# Tuning a nanobody against a MoaD/ThiS family protein

The surface this nanobody covers is a patch of β-sheet and its adjoining loops, where exposed aromatic side chains lie among polar and charged ones. It belongs to a MoaD/ThiS family protein from Maribrevibacterium harenarium. Nothing here is measured: the structures are predictions, and each effect comes from comparing the modelled interfaces.

Target sequence: MTCVKPLIRVSLSKKPACSPSKGVKVVIGVVPMKINVLFFASAKDVFRCAATDVVLEEACTVLALKQQLASQFDVPLAEVEKLRASIDQDFARDEDLVDPQQHREVALFPPVTGG

Starting nanobody: QVQLVESGGGLVQAGGSLRLSCAASGNIGNIYVMGWYRQTPGSQRELVATIMMSKDDYAGNTNYVDSVKGRFTISGDNAKNTVYLQMSSLKPEDTAVYYCNLKDGGYDGYEPPQYWGQGTQVTVSS

Folding the sequences together gives this model.
């Protein structure tokens, strides 16, 4: 399973992804297999939607997430690689990790164009 | 090139409320994150709440540290580049200097410019 398994359209009907080990209380919420990806400003036009959920089985880089999104949405990779990212509202670099055990959200948005 | 001005701090009894404001001025990108951090003497600044801001009047998502969830509300006025922190049900442990922060997400670099306000004291007496 790759780090990205996006739906073409956002779906809220996915089954709860919870299969906890018995007897470990700190595992509540341990399987947030979904990352909510938000698109702001012109990124909404690039992806033709405002948001999508992606399923991650393991941590992946922001760059890897971008590459998978470009492939799944059939968008030129060059247009996606330009986008800036944040992980849980903390701005991130392409090499930073998106970890489904720790993070809930990635936002993609255009770089500054001046002024 | 960005300046942040906080206001609204003060002394309040436990259980009370305060509203902090932070107005940003200067050349700010189209997407940015504003937030509030707090610091007690001898400690590092700690996140309190953040809100993603957009000049396109898009309502941004918010994030809170667990200890303030349900008691504090961050909100923004994108037209004024201003954020507010409504603090309710205040506890003595909320006593700190509260700092406004802005991170400009539209910048090309890998490390977005980050700006801090001067801080405003919040003191909650029991």
């Amino acid at each position: 399973m790759t780090c990205v398994k996006p739906l073409i359209r956002v779906s809220l009907s996915k089954k709860p992804a919870c299969s906890p080990s018995k007897g470990v209380k700190v595992v509540i919420g341990v399987v947030p297999m979904k990352i909510n990806v938000l698109f702001f400003a012109s990124a909404k036009d690039v992806f033709r939607c405002a948001a999508t959920d992606v399923v991650l089985e393991e941590a992946c880089t922001v760059l890897a997430l971008k590459q998978q999104l470009a492939s799944q949405f059939d968008v030129p990779l060059a247009e996606v690689e330009k986008l800036r990212a944040s992980i849980d509202q903390d701005f991130a670099r392409d090499e930073d990790l998106v970890d489904p055990q720790q993070h809930r959200e990635v936002a993609l948005f255009p770089p500054v164009t001046g002024g | 090139q960005v300046q942040l001005v906080e206001s609204g701090g003060g002394l309040v009894q436990a259980g009370g409320s305060l509203r902090l404001s932070c107005a940003a001025s200067g050349n700010i990108g189209n997407i940015y994150v504003m937030g509030w951090y707090r610091q007690t003497p001898g400690s590092q600044r700690e996140l309190v709440a953040t809100i993603m801001m957009s000049k396109d009047d898009y309502a941004g998502n918010t994030n809170y540290v667990d200890s303030v969830k349900g008691r504090f509300t961050i909100s923004g006025d994108n037209a004024k580049n201003t954020v507010y922190l409504q603090m309710s049900s205040l506890k003595p442990e909320d006593t700190a200097v509260y700092y406004c922060n802005l991170k400009d997400g539209g910048y090309d670099g890998y490390e977005p410019p980050q700006y801090w306000g001067q801080g405003t004291q919040v003191t909650v007496s029991s």

Numbering runs sequentially along each chain and follows no antibody scheme. At the outset, the binder's I31, M52 and Y58 gather around the target's F40, while the binder's V33 and P112 lie against the target's F91. Binder residues T50 and N61 hydrogen-bond to the target's Q89, and the CDR3 backbone to its R84. Each candidate is made from the current lead, initially this design, and compared with it.

## 1. Y58V and D104Y

The computed result for Y58V with D104Y is weaker binding to the target. In CDR2, the ring of Y58 rests against the target's F40, while D104 in CDR3 only grazes the target's F91. A short, branched valine may fail to reach as far as the tyrosine does. However, this candidate cannot be placed reliably on the target, and either mutation could be responsible. Both are dropped.

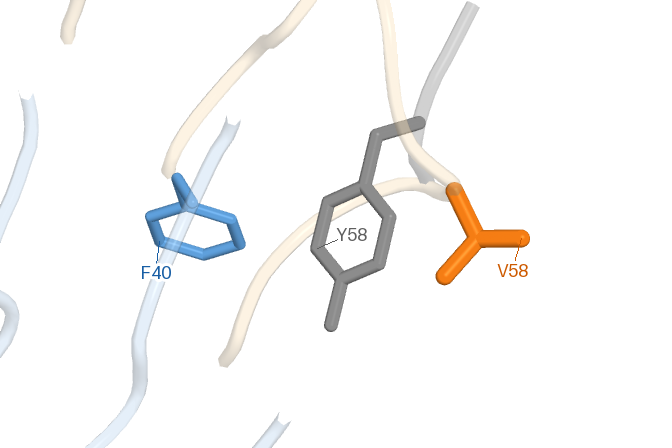
Y58V beside the target's F40, with the old side chain in gray, the new one in orange and target residues in blue. Here and below, any dashes link polar atoms that lie close in one sampled model; only those that persist from model to model count as bonds in the text.

## 2. P112L

Next to the current lead, the P112L variant is predicted to bind equally well. P112, in CDR3, lays its ring against the target's F91. Leucine is also nonpolar and could plausibly cover the same aromatic surface, though the modelled pose is too uncertain to show it. With nothing gained, the proline stays.

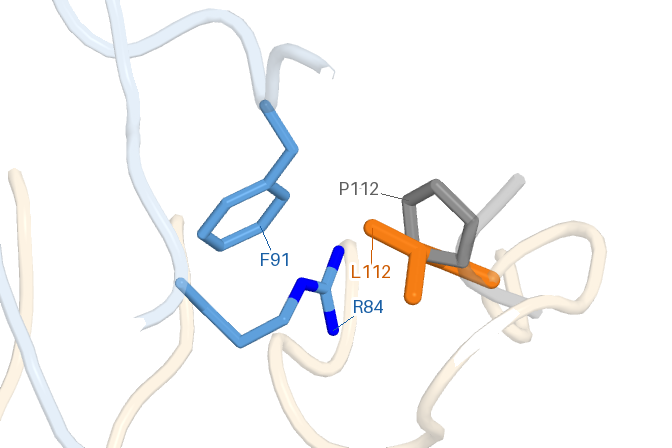
P112L near the target's R84 and F91.

## 3. D56G and D108P

With D56G and D108P, the binder is expected to bind about as well as before. D56 in CDR2 just brushes the target's A41, and D108 in CDR3 has no lasting contact. The candidate's placement is unclear, but neither aspartate contributes much to the starting interface, which may be why losing both charges is tolerated. Neither mutation is kept.

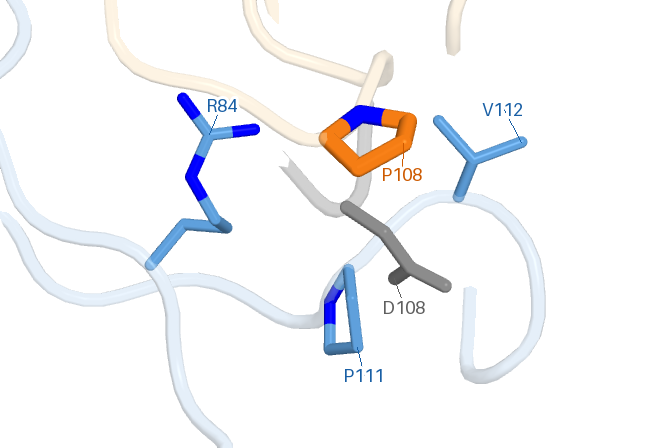
D108P with the target's R84, P111 and V112.

## 4. M52L and K103V

For M52L with K103V, the computation gives essentially unaltered binding. M52 reaches from CDR2 onto the target's F40 and A107, whereas K103 in CDR3 only skims the target's F91. Leucine has roughly the bulk and hydrophobicity of methionine, so it may fill the same space, although there is no dependable pose to confirm that. The current lead is unchanged.

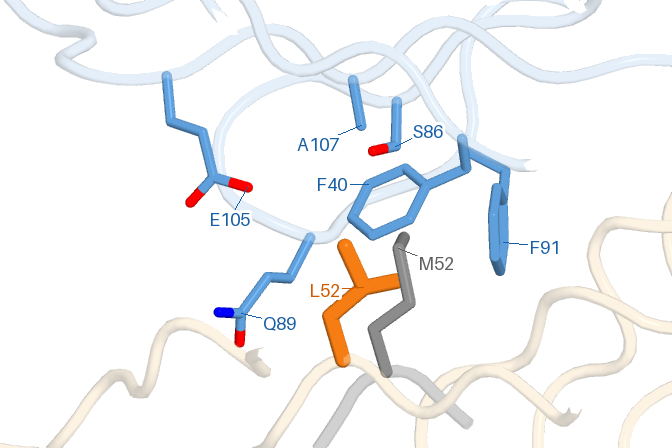
M52L among the target's F40, S86, Q89, F91, E105 and A107.

## 5. M52V and K55T

Compared with the current lead, the variant carrying M52V and K55T is predicted to bind worse. K55, also in CDR2, makes no consistent contact, so suspicion falls on position 52. Valine is shorter than methionine or leucine and may leave a gap over the target's F40 and A107. That remains an inference, since the mutations come together and the new pose is unresolved. Both are set aside.

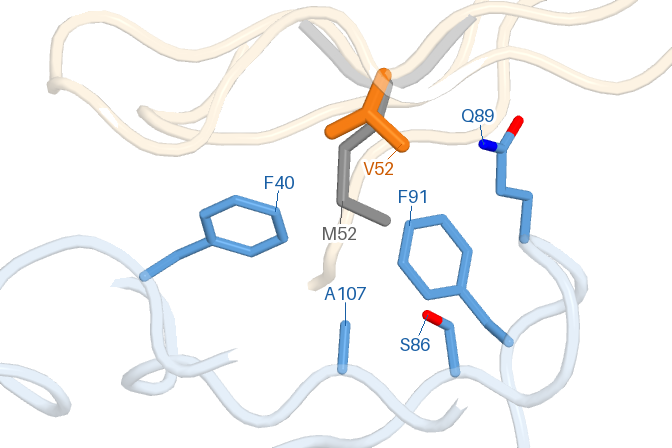
M52V, with the variant laid onto the earlier design's pose, near the target's F40, S86, Q89, F91 and A107.

## 6. G105F

As for G105F, the binder ends up binding better in the model. The glycine in CDR3 offers only a backbone hydrogen bond to the target's R84. Phenylalanine instead settles among the target's S86, Q89, D90, F91 and F109, and the gain probably comes from filling this partly aromatic site with a large, flat ring.

The neighbours adjust too. The binder's M52 now reaches the target's F109 and its D108 forms a salt bridge with the target's R84, while its V33 leaves the target's F91. This candidate becomes the current lead.

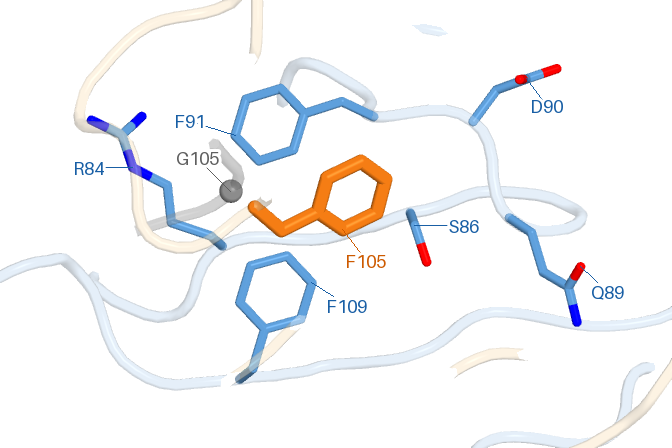
G105F surrounded by the target's R84, S86, Q89, D90, F91 and F109.

## 7. Y110V

Computed binding for Y110V is about the same as for the current lead. The CDR3 tyrosine leans on the target's R93, whereas valine gives up that contact and makes only a glancing one with the target's F91. The ring's contact with the arginine therefore seems to be worth little. The mutation is not adopted.

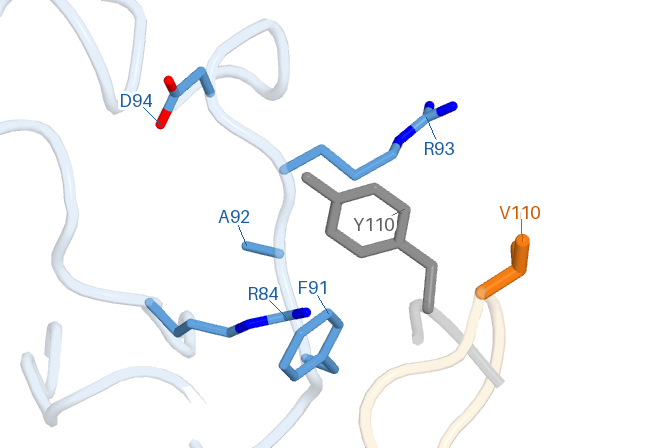
Y110V alongside the target's R84, F91, A92, R93 and D94.

## 8. Y58S and D108P

Against the current lead, the Y58S and D108P variant is predicted to bind just as well. By now Y58 in CDR2 only lightly meets the target's F40 and A50, and serine loses touch altogether. In CDR3, proline preserves the contact D108 makes with the target's V112 but cannot form its salt bridge to the target's R84. Neither the ring nor the ion pair looks essential here, unless the two mutations offset each other. Neither goes forward.

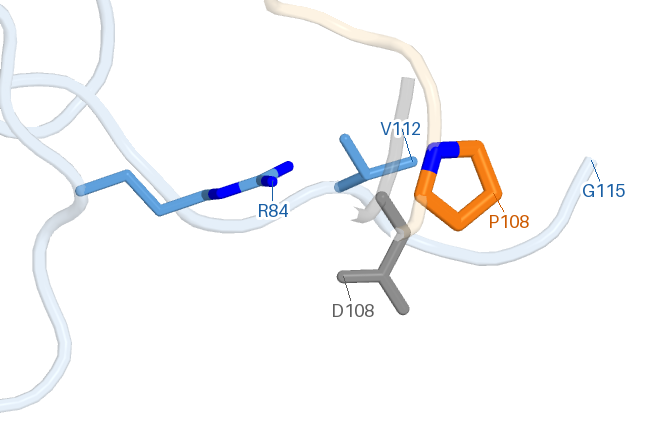
D108P beside the target's R84, V112 and G115.

## 9. Y107F

With Y107F, the binder is expected to bind better. In the current lead, this CDR3 tyrosine has no stable partner. Phenylalanine sits against the target's F91, and its backbone hydrogen-bonds to the target's R84. Removing the hydroxyl may let the ring tuck in without burying an unpaired polar group.

The binder's Y110 also gains a backbone hydrogen bond to the target's R93. The salt bridge from the binder's D108 to the target's R84 disappears, another sign that it is dispensable. Y107F joins G105F in the current lead.

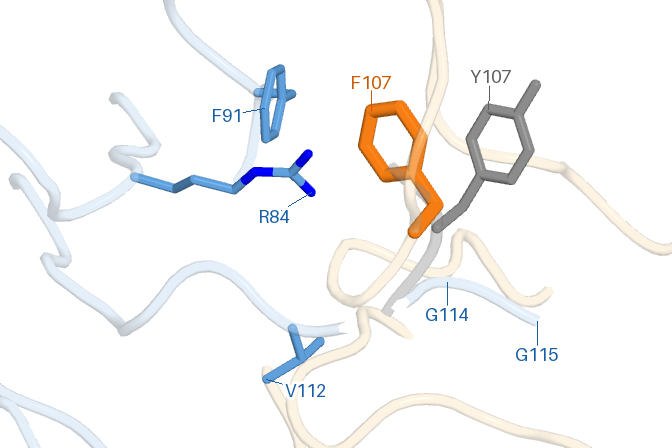
Y107F with the target's R84, F91, V112, G114 and G115.

## 10. G106T and G109A

The computed result for G106T with G109A is much weaker binding. Both CDR3 glycines lie at the fringe of the target's R84, and G106 also skirts the target's V112. Threonine presses against that valine, alanine finds no steady partner, and the whole pose shifts.

The binder's D108 regains its salt bridge with the target's R84, but its Y110 loses the backbone bond to the target's R93. The binder's K69 also approaches the target's R104, bringing positive charges together. Glycine allows tight turns and close approaches, and the loop probably needs that at one or both positions. The glycines stay.

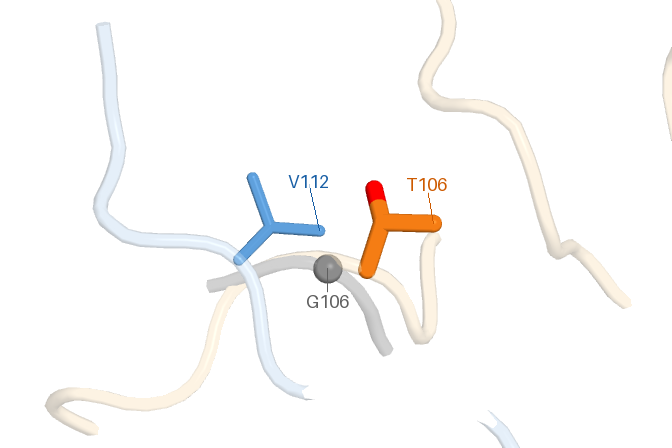
G106T next to the target's V112.

## 11. V33F

Next to the current lead, the V33F variant is predicted to bind far worse. V33, in CDR1, fits against the target's Q89, which the binder's F105 also touches. A second ring may simply overcrowd this spot, though the candidate has no trustworthy pose in which to see a clash. Valine is retained.

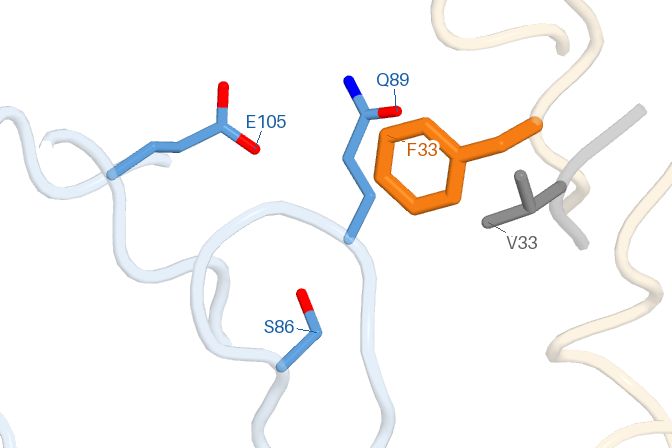
V33F near the target's S86, Q89 and E105.

## 12. P112G

As for P112G, modelled binding ends up much worse. Glycine loses the proline's contact with the target's F91, and the nearby backbone bond from the binder's Y110 to the target's R93 goes too. Since leucine is tolerated here in the starting design, the likely need is for nonpolar bulk, although glycine may also loosen CDR3. The mutation is discarded.

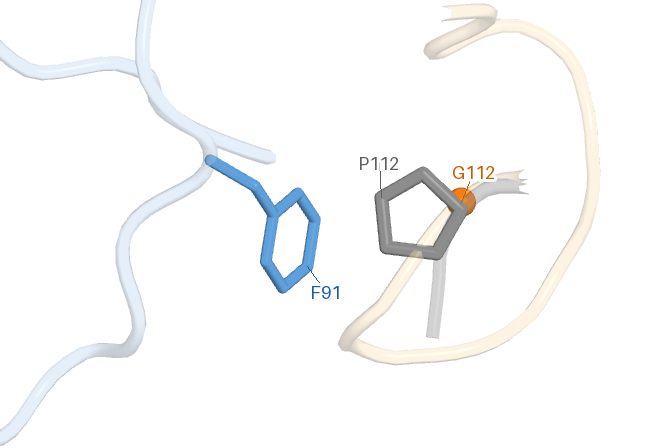
P112G opposite the target's F91.

## 13. T50I

For T50I, the computation gives weaker binding. T50 in CDR2 hydrogen-bonds to the target's Q89. Isoleucine still touches the glutamine but has no hydroxyl to offer, and the backbone bond from the binder's framework residue N61 to that same glutamine is also lost. Nonpolar contact appears to be a poor substitute for these polar partners, and the current lead stands.

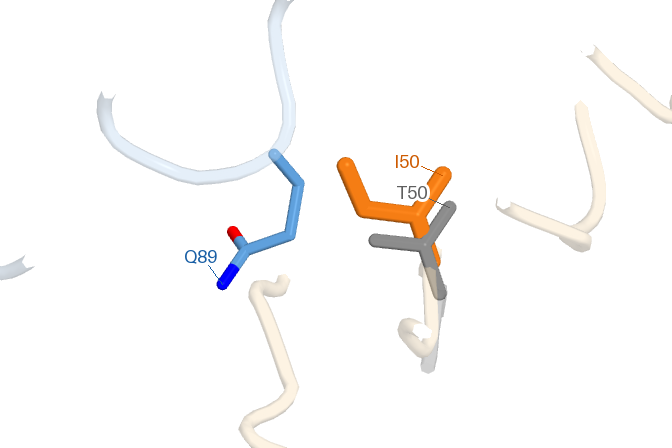
T50I against the target's Q89.

## 14. T50S and I51F

Compared with the current lead, the variant with T50S and I51F is predicted to bind better. Serine keeps the hydroxyl and its hydrogen bond to the target's Q89. Next door in CDR2, position 51 only grazes that glutamine, whether it is isoleucine or phenylalanine.

Elsewhere, the backbone of the binder's G109 gains a hydrogen bond to the target's R84. The binder's I31 leaves the target's F40, and its D57 loses a bond to the backbone of the target's A41. These exchanges do not clearly explain the gain, and neither mutation can be credited alone. Both are carried forward.

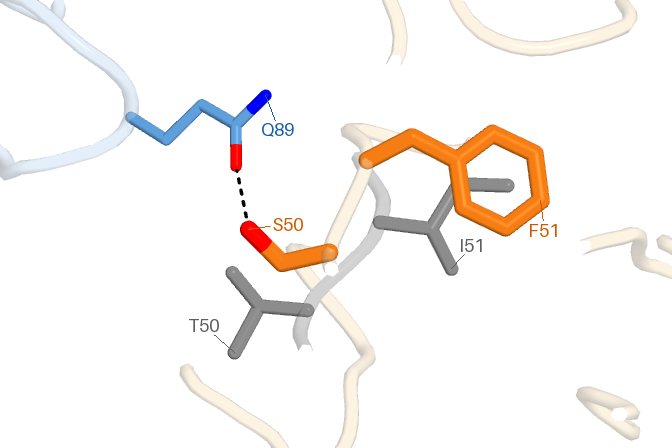
T50S and I51F beside the target's Q89.

## 15. M34W and Y110R

With M34W and Y110R, the binder is expected to bind better. Position 34 in CDR1 has no regular target contact before or after, so any effect there is probably indirect. In CDR3, Y110 now only brushes the target's F91 and R93, while arginine restores the hydrogen bond to R93. That bond uses the binder's backbone, so it does not show a preference for positive charge.

In CDR2, D56 takes over from D57 in a salt bridge with the target's K44. The binder's Y58 settles onto the target's F40 and hydrogen-bonds to the backbone of its A50. The two mutations cannot be separated, and both are kept.

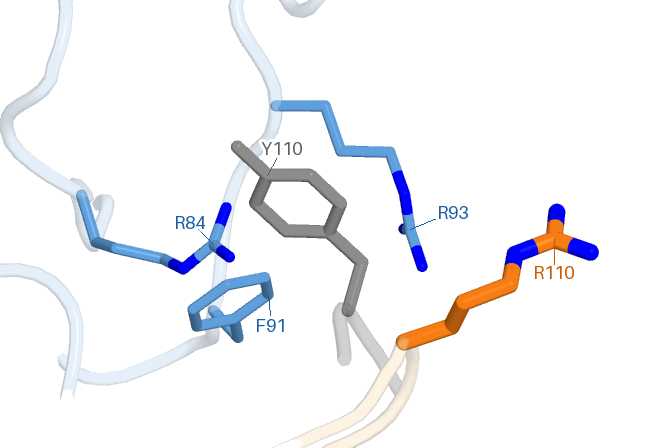
Y110R with the target's R84, F91 and R93.

## What this target wants from a binder

The best design combines M34W, T50S, I51F, G105F, Y107F and Y110R. It is predicted to bind far better than the start, and its interface is modelled with confidence.

Final nanobody: QVQLVESGGGLVQAGGSLRLSCAASGNIGNIYVWGWYRQTPGSQRELVASFMMSKDDYAGNTNYVDSVKGRFTISGDNAKNTVYLQMSSLKPEDTAVYYCNLKDFGFDGREPPQYWGQGTQVTVSS

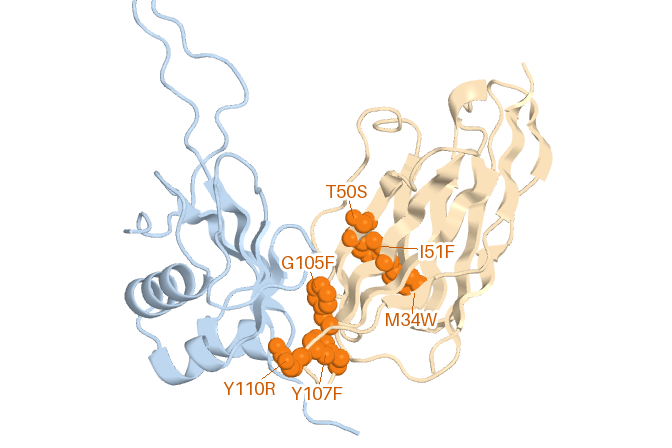
The whole final complex, with the target in pale blue, the binder in pale orange and the side chains that differ from the start as orange spheres.

Above all, the predictions favor nonpolar contact around the target's F91 and F109. Phenylalanines at binder positions 105 and 107 each improve predicted binding as single mutations. Position 112 appears to need a nonpolar side chain against the target's F91, and position 52 one as long as methionine or leucine over the target's F40 and A107.

Around the target's Q89, the models favor a small hydroxyl-bearing side chain at binder position 50, the backbone bond from the binder's N61, and a compact valine at position 33. The final design also pairs the binder's D56, K103 and E111 with the target's K44, D90 and R93, respectively, but no candidate isolates the value of these salt bridges.

The predictions argue against a bulky ring at binder position 33, isoleucine at 50, glycine at 112, and replacing the glycines at 106 and 109 together.